# A nanobody interface with a Streptomyces RidA family protein

The starting design is a 122-residue nanobody that lies across two helical stretches of its target, a RidA family protein from an unclassified Streptomyces. The structures are computed rather than measured, as is every verdict on whether a change helps binding, harms it or makes no difference.

Target: MERTAVNPVTWSARWGFDQGVVVGGHTRTLYCSGQTAMSPDGTPQHEGDLGSQLELSLANLEAVLHGAGMSLAHLVRLSVYTTDVDLLMRHYGVLAGRLAAAGVAPPTTTLGVTRLAVEGQLVELEATAVA

Starting nanobody: QVQLVESGGGLVQAGGSLRLSCAASGSFGSILRMGWYRQAPGKQRELVAVIFGSGLTGYADSVEGRSTISSDNAKNTVYLQLSSLKPEDTAVYYCNAKFEDVEDPRTAHEYWGQGTQVTVSS

In silico complex, binder last:
Amino acid sequence: MERTAVNPVTWSARWGFDQGVVVGGHTRTLYCSGQTAMSPDGTPQHEGDLGSQLELSLANLEAVLHGAGMSLAHLVRLSVYTTDVDLLMRHYGVLAGRLAAAGVAPPTTTLGVTRLAVEGQLVELEATAVA
Amino acid sequence: QVQLVESGGGLVQAGGSLRLSCAASGSFGSILRMGWYRQAPGKQRELVAVIFGSGLTGYADSVEGRSTISSDNAKNTVYLQLSSLKPEDTAVYYCNAKFEDVEDPRTAHEYWGQGTQVTVSS
Repeated sequence: MERTAVNPVTWSARWGFDQGVVVGGHTRTLYCSGQTAMSPDGTPQHEGDLGSQLELSLANLEAVLHGAGMSLAHLVRLSVYTTDVDLLMRHYGVLAGRLAAAGVAPPTTTLGVTRLAVEGQLVELEATAVA
Repeated sequence: QVQLVESGGGLVQAGGSLRLSCAASGSFGSILRMGWYRQAPGKQRELVAVIFGSGLTGYADSVEGRSTISSDNAKNTVYLQLSSLKPEDTAVYYCNAKFEDVEDPRTAHEYWGQGTQVTVSS
């Protein structure tokens, strides 16, 4: 599998994400559902606490990746949805740091939204991975 | 050629503090990130803390709340302050950095220091 970052501009690398990535020679693509701070039985957790919700959302994303025999190192695309962009950005280093530790800087979009589908959830992670 | 030189390791009593430094020298472009990893005997190397060129910081769960990473970009130096040290923090601590190539900002290079031993006595 070949993987090439595409950065006609460099500012995003200082935030931990590439402008684009070209992948080739992969045989599997995983499309993940949005991951939020849900317990395994589907109960929302950490109401009002975006930092703890981000940590659990990442753990839930990693569980999906693991179920496919993959890890954060296989991410090629990430979308982050939040109801409070300013609060998310105070915690963004957690996300960027975990991705850097996995050796990846997936192209990332971060957006504010009016609300997420489950009441009390403040952040949602949507990812695509390849292998 | 780029070199990363760590300092500040040593023997510390449990509950104590230390400050690690890592200075980068050589020819390189913009700093994309600098940080610290550690490796205890028989374990995999793990992230401790990272600071990005944007100023964003990230910490491993095991050190969150008792560590601070900071940088002095004029000196190309990153610092890690660890407090409330535990015997479990005993490891070789490695500086890691990623810089843009000096001539081609689309290319980046990753570098590792030689490591500095931190030993926390009980």

Numbering is sequential along each chain, with no antibody scheme. CDR2 bridges the two stretches: Phe52 meets target Gly16 and Ala96, Ser54 meets target Arg14 and Trp15, and Leu56 lies against target Trp15 and Tyr92. Leu32 in CDR1 touches target Ala13, and framework Leu47 touches target Ala101. In CDR3, Glu100 reaches target Thr10 and Arg14, while Arg106 rests on target Pro8.

Each step alters the nanobody and is compared with the baseline, the best design so far.

## CDR3 and the CDR2 turn

Step 1 changes Glu100 to Asp and Arg106 to Leu, and predicted affinity falls. The shorter Asp still touches target Thr10 but loses the hydrogen bond to it and the salt bridge with target Arg14. Leu106 keeps the contact with target Pro8 and adds Val9. The lost polar bonds may matter, but neither substitution is isolated.

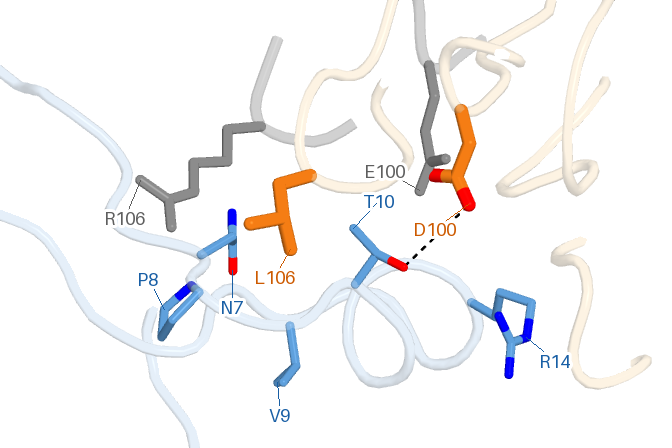
Glu100 to Asp and Arg106 to Leu near target Pro8, Val9, Thr10 and Arg14, with old side chains gray, new ones orange and target residues blue. The close-ups each come from a single predicted structure, whose polar contacts are dashed; the description keeps to bonds found in a majority of the models.

Step 2, Gly53 to Tyr, has a strongly negative predicted effect. The glycine just grazes target Arg14, and with tyrosine the complex cannot be modelled reliably. The turn may lack room for a ring, or need a backbone shape that glycine adopts more easily.

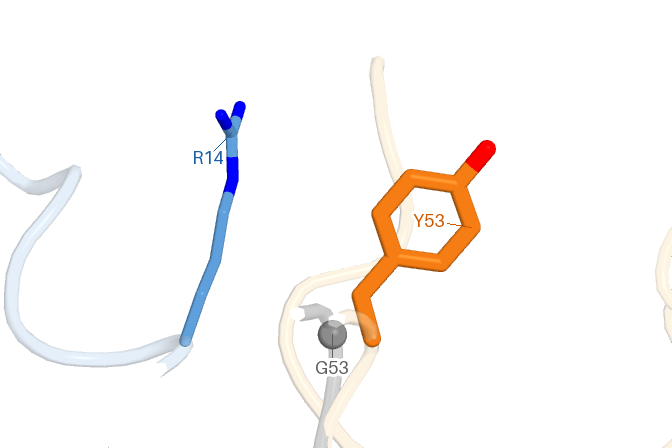
Gly53 to Tyr beside target Arg14.

Step 3 combines Val50 to Leu, Gly53 to Asn and Arg106 to Lys. Predicted affinity falls sharply, again without a dependable placement. Val50 had only brushed target Gly97. Losing Gly53 is a plausible cause, though the other substitutions may contribute.

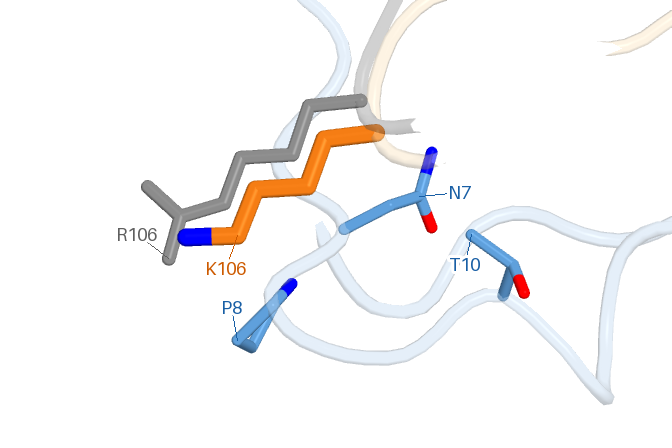
Arg106 to Lys near target Asn7, Pro8 and Thr10.

In step 4, Ser54 to Ala raises predicted affinity and sets a new baseline. The serine hydroxyl's hydrogen bond to the backbone of target Arg14 disappears, but the bond between the two backbones survives, as does packing against target Arg14 and Trp15. A methyl group may suit the tryptophan better and cost less to remove from water.

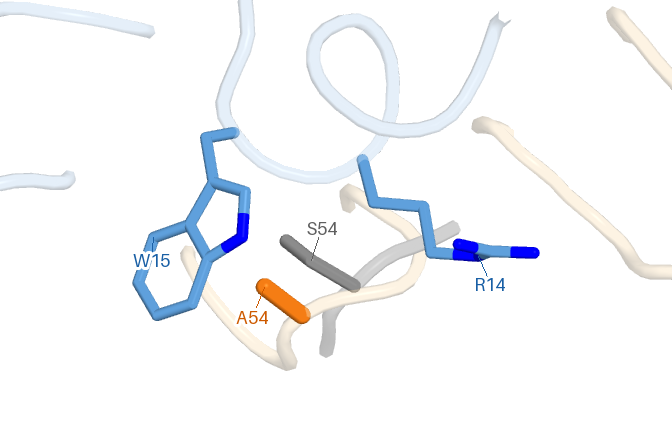
Ser54 to Ala against target Arg14 and Trp15.

For step 5, Arg106 to Glu, the predicted effect is negative. Arginine lay along target Pro8 and Val9, whereas glutamate meets target Asn7. Elsewhere, Leu32 loses target Thr10 and Arg14, Leu47 loses target Ala100, and nanobody Asp61 approaches the like-charged target Glu55. The charge reversal seems to shift the whole nanobody.

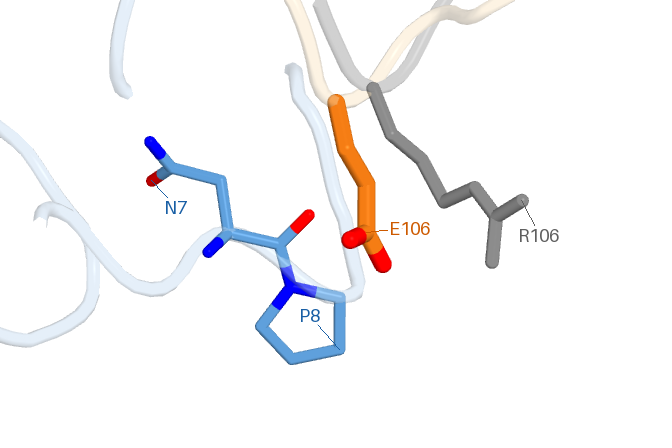
Arg106 to Glu near target Asn7 and Pro8, with the old binder laid onto the new pose.

Step 6, Thr107 to Val, leaves predicted affinity essentially unchanged, and the baseline stands. These similarly shaped residues both skim target Thr10, suggesting that the hydroxyl contributes little.

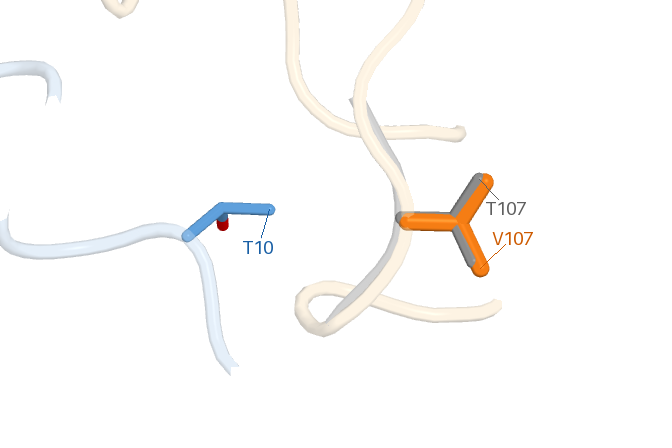
Thr107 to Val beside target Thr10.

## The far side of CDR2 and the neighboring loops

Step 7 pairs Leu56 to Ile with Thr57 to His. Predicted affinity rises, and both are carried forward. Isoleucine keeps leucine's hydrophobic contacts with target Trp15 and Tyr92. Threonine had brushed target Gly93 and Val94, and histidine brushes only Gly93. The branching of isoleucine might fit the aromatic rings better, but the contacts do not explain the gain or assign it to either substitution.

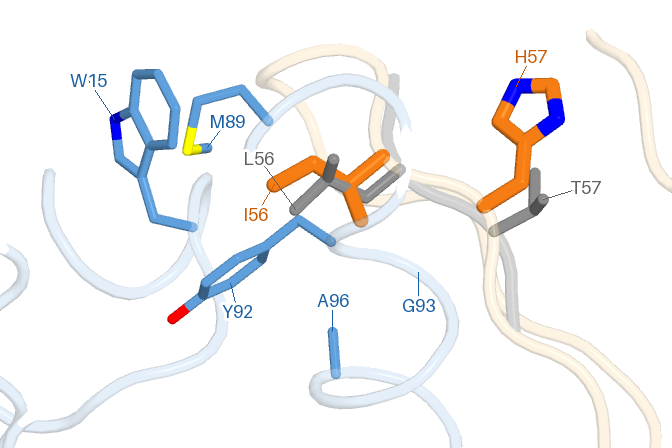
Leu56 to Ile and Thr57 to His near target Trp15, Met89, Tyr92, Gly93 and Ala96.

With Ala108 to Ser in step 8, predicted affinity falls steeply. Alanine sat against target Thr10, and the serine variant has no convincing docked position. The added hydroxyl may disturb a close nonpolar contact or the shape of CDR3.

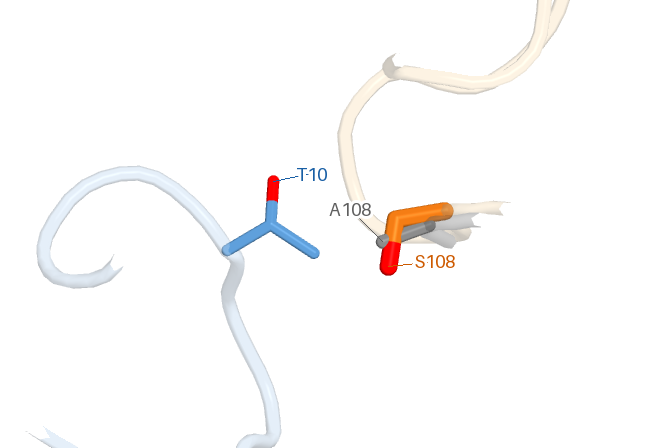
Ala108 to Ser beside target Thr10, with the variant laid onto the earlier design's pose.

Step 9 makes Leu32 to Tyr, Tyr59 to Met and Thr107 to Ile, with a negative predicted effect. Leucine spanned target Thr10, Ala13 and Arg14, while the bulkier tyrosine retains only Ala13. Positions 59 and 107 lose their faint contacts. Nanobody Glu100 also loses its salt bridge, and Pro105 its backbone hydrogen bond to target Thr10. New contacts, from Arg33 to target Ala100 and Leu47 to target Gly97, suggest a shifted pose.

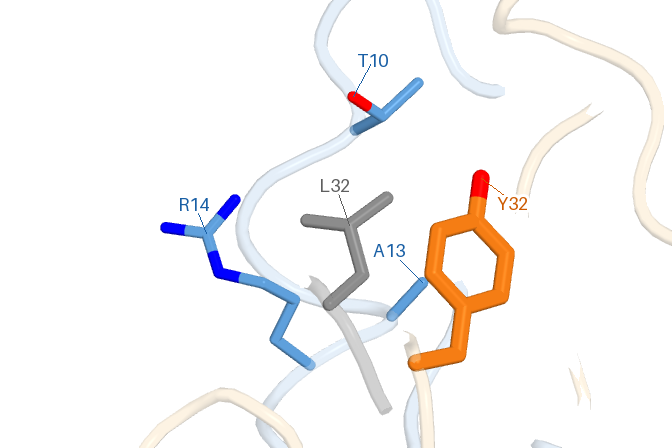
Leu32 to Tyr near target Thr10, Ala13 and Arg14.

Step 10 introduces Leu32 to Ser, Gly53 to Asp and Ala54 to Asn. Predicted affinity falls markedly, and the binding geometry becomes uncertain. All three residues adjoined target Arg14 and all become more polar. Lost nonpolar packing and a crowded turn could each be responsible.

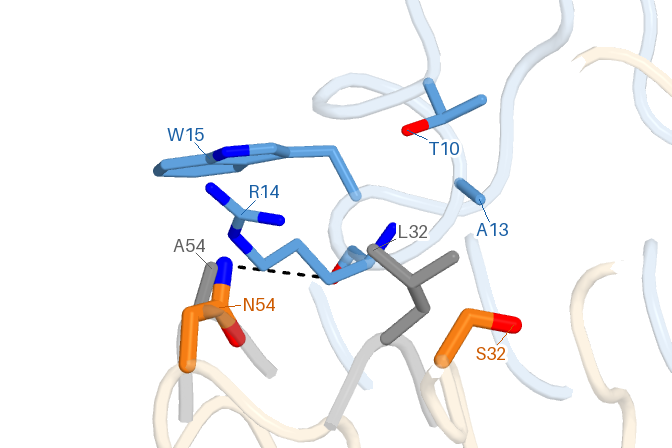
Ala54 to Asn and Leu32 to Ser around target Thr10, Ala13, Arg14 and Trp15.

In step 11, Ile31 to Val, Lys98 to Glu and Glu100 to Asp together raise predicted affinity, and this variant becomes the baseline. Val31 grazes target Arg14 as isoleucine did. Glu98 lightly touches target Ala13, where lysine had no stable contact. Asp100 gives up the salt bridge and only skims target Thr10.

These contacts do not account for the gain, although exchanging lysine for an acid could favor the approach of target Arg14. Asp100 also appeared in step 1, so its presence alone decides neither outcome, and the salt bridge is dispensable in this combination.

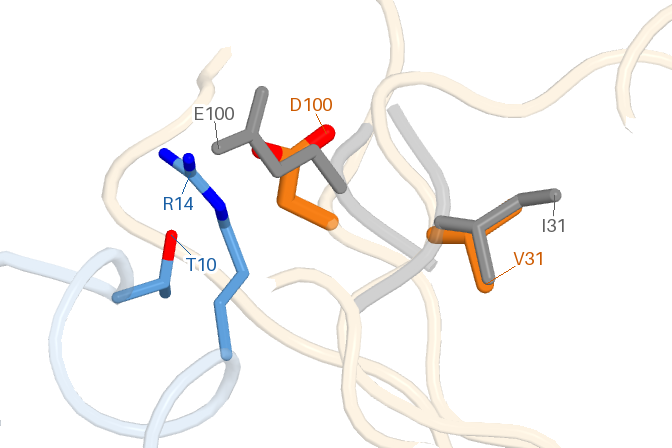
Glu100 to Asp and Ile31 to Val near target Thr10 and Arg14.

## Around the CDR2 hairpin and the CDR3 edge

Step 12 changes Val50 to Ile, Arg106 to Phe and Thr107 to Ser. Predicted affinity holds about level, so none is kept. Ile50 makes firmer contact with target Ala100, Phe106 trades target Pro8 for Val9, and Ser107 remains at the fringe of target Thr10. Position 106 can therefore do without a positive charge, at least in this company.

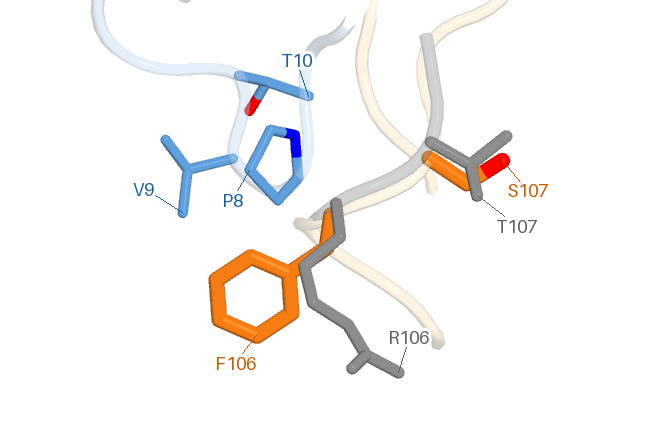
Arg106 to Phe and Thr107 to Ser near target Pro8, Val9 and Thr10.

Step 13, Gly53 to Tyr with Ile56 to His, sends predicted affinity far down and yields no trustworthy complex. In the baseline, Gly53 now forms a backbone hydrogen bond with target Arg14, and Ile56 lies against target Trp15 and Tyr92. Tyr53 was damaging alone in step 2, so little can be concluded about the histidine.

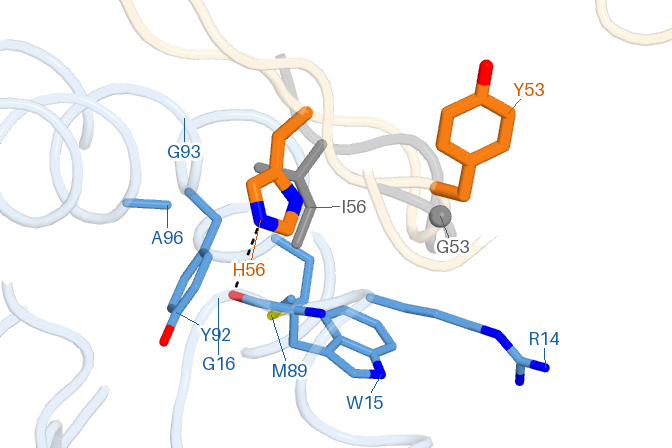
Ile56 to His and Gly53 to Tyr near target Arg14, Trp15, Gly16 and Tyr92.

The substitutions of step 14, Val31 to Asp and Phe52 to Gln, have a large negative predicted effect, leaving the nanobody's position unresolved. Val31 was peripheral, whereas Phe52 spanned target Arg14, Gly16 and Ala96. A flexible amide probably replaces that broad ring poorly, though Asp31 may share the blame.

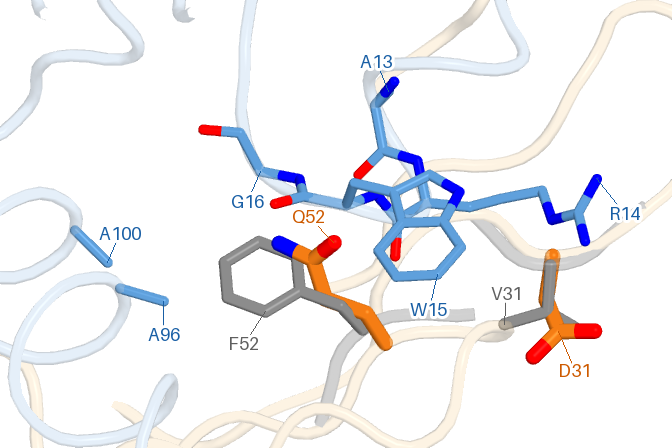
Phe52 to Gln and Val31 to Asp near target Arg14, Gly16 and Ala96, with the variant laid onto the earlier design's pose.

Step 15 repeats Thr107 to Val on the current baseline, and the predicted effect is neutral. Either residue makes only marginal contact with target Thr10, and threonine stays.

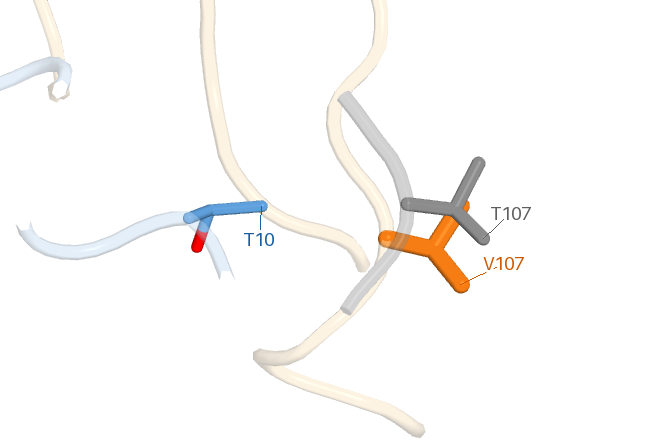
Thr107 to Val next to target Thr10.

In step 16, His57 to Ser and Gly58 to His lower predicted affinity greatly, with no credible docking. His57 brushed target Gly93, and Gly58 brushed target Gly93 and Gly97. Glycines let a helix approach a partner closely, so a ring at 58 may obstruct that approach, although it is not tested alone.

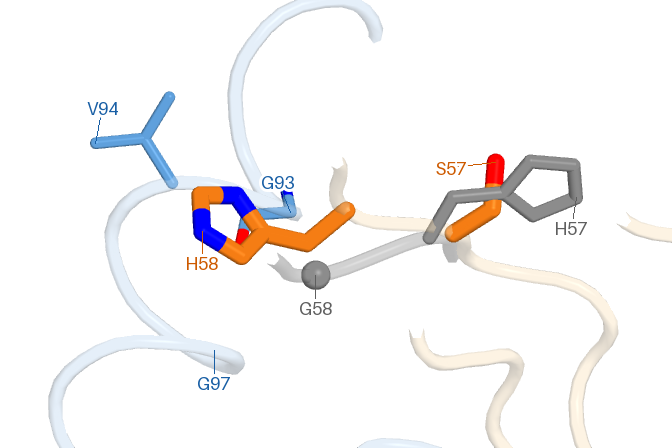
Gly58 to His and His57 to Ser facing target Gly93, Val94 and Gly97.

Step 17 brings Val50 to Met, Ile56 to Leu and Arg106 to Asn. Predicted affinity falls heavily, and no arrangement is well supported. The original residues touched target Ala100, Trp15 with Tyr92, and Pro8, respectively. Leu56 was accommodated earlier, which casts more suspicion on the longer Met50 or the shorter Asn106.

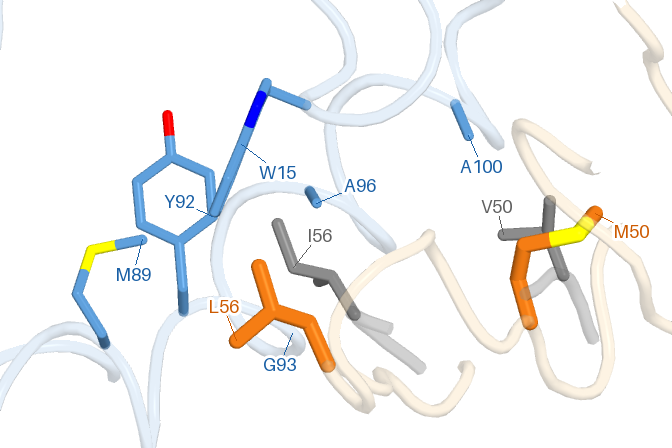
Ile56 to Leu and Val50 to Met near target Trp15, Tyr92, Ala96 and Ala100.

For Ala108 to Tyr in step 18, the predicted effect is strongly negative. Alanine only grazed target Thr10 in this baseline. Tyrosine presses against it and hydrogen bonds to target Asn7, but Leu32 loses its own contact with Thr10. The new contacts may come at the expense of the overall fit.

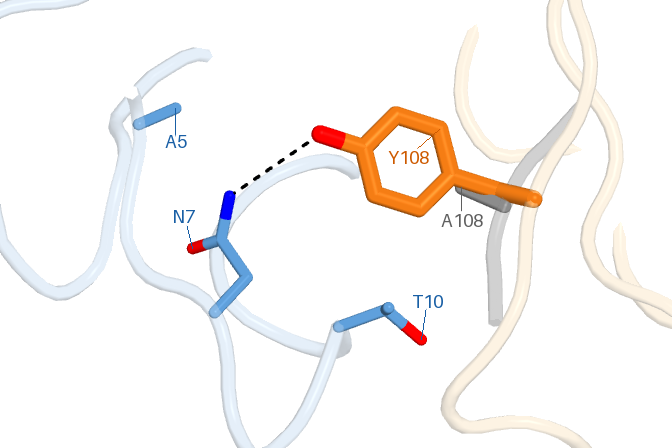
Ala108 to Tyr near target Ala5, Asn7 and Thr10.

## What the target wants from a binder

The best design is that of step 11, carrying Val31, Ala54, Ile56, His57, Glu98 and Asp100. Its predicted affinity is far above that of the start, and its interface is modelled with moderate confidence.

Final nanobody: QVQLVESGGGLVQAGGSLRLSCAASGSFGSVLRMGWYRQAPGKQRELVAVIFGAGIHGYADSVEGRSTISSDNAKNTVYLQLSSLKPEDTAVYYCNAEFDDVEDPRTAHEYWGQGTQVTVSS

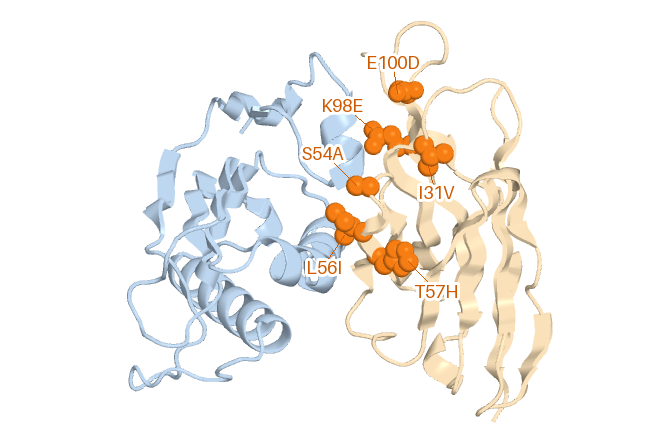
The whole final complex, with the target pale blue, the binder pale orange and side chains that differ from the start as orange spheres.

The predictions favor a compact CDR2 turn, with Gly53 and Ala54 hydrogen bonding backbone to backbone with target Arg14. Around it they favor hydrophobic side chains: Phe52 across target Gly16 and Ala96, Ile56 against target Trp15 and Tyr92, Leu32 along target Thr10, Ala13 and Arg14, and Leu47 on target Ala100 and Ala101. At the edges, nanobody Asp61 forms a salt bridge with target Arg98, Pro105 hydrogen bonds through its backbone to target Thr10, and Arg106 covers target Pro8. Position 107 tolerates threonine or valine.

The predictions argue against replacing Gly53, putting serine or tyrosine at 108, or placing glutamate at 106. From combined substitutions, and so less firmly, they also disfavor bulk at 58 and polar replacements at 32 and 52. Overall, they favor close backbone approach and well-fitted nonpolar groups over extra side-chain hydrogen bonds.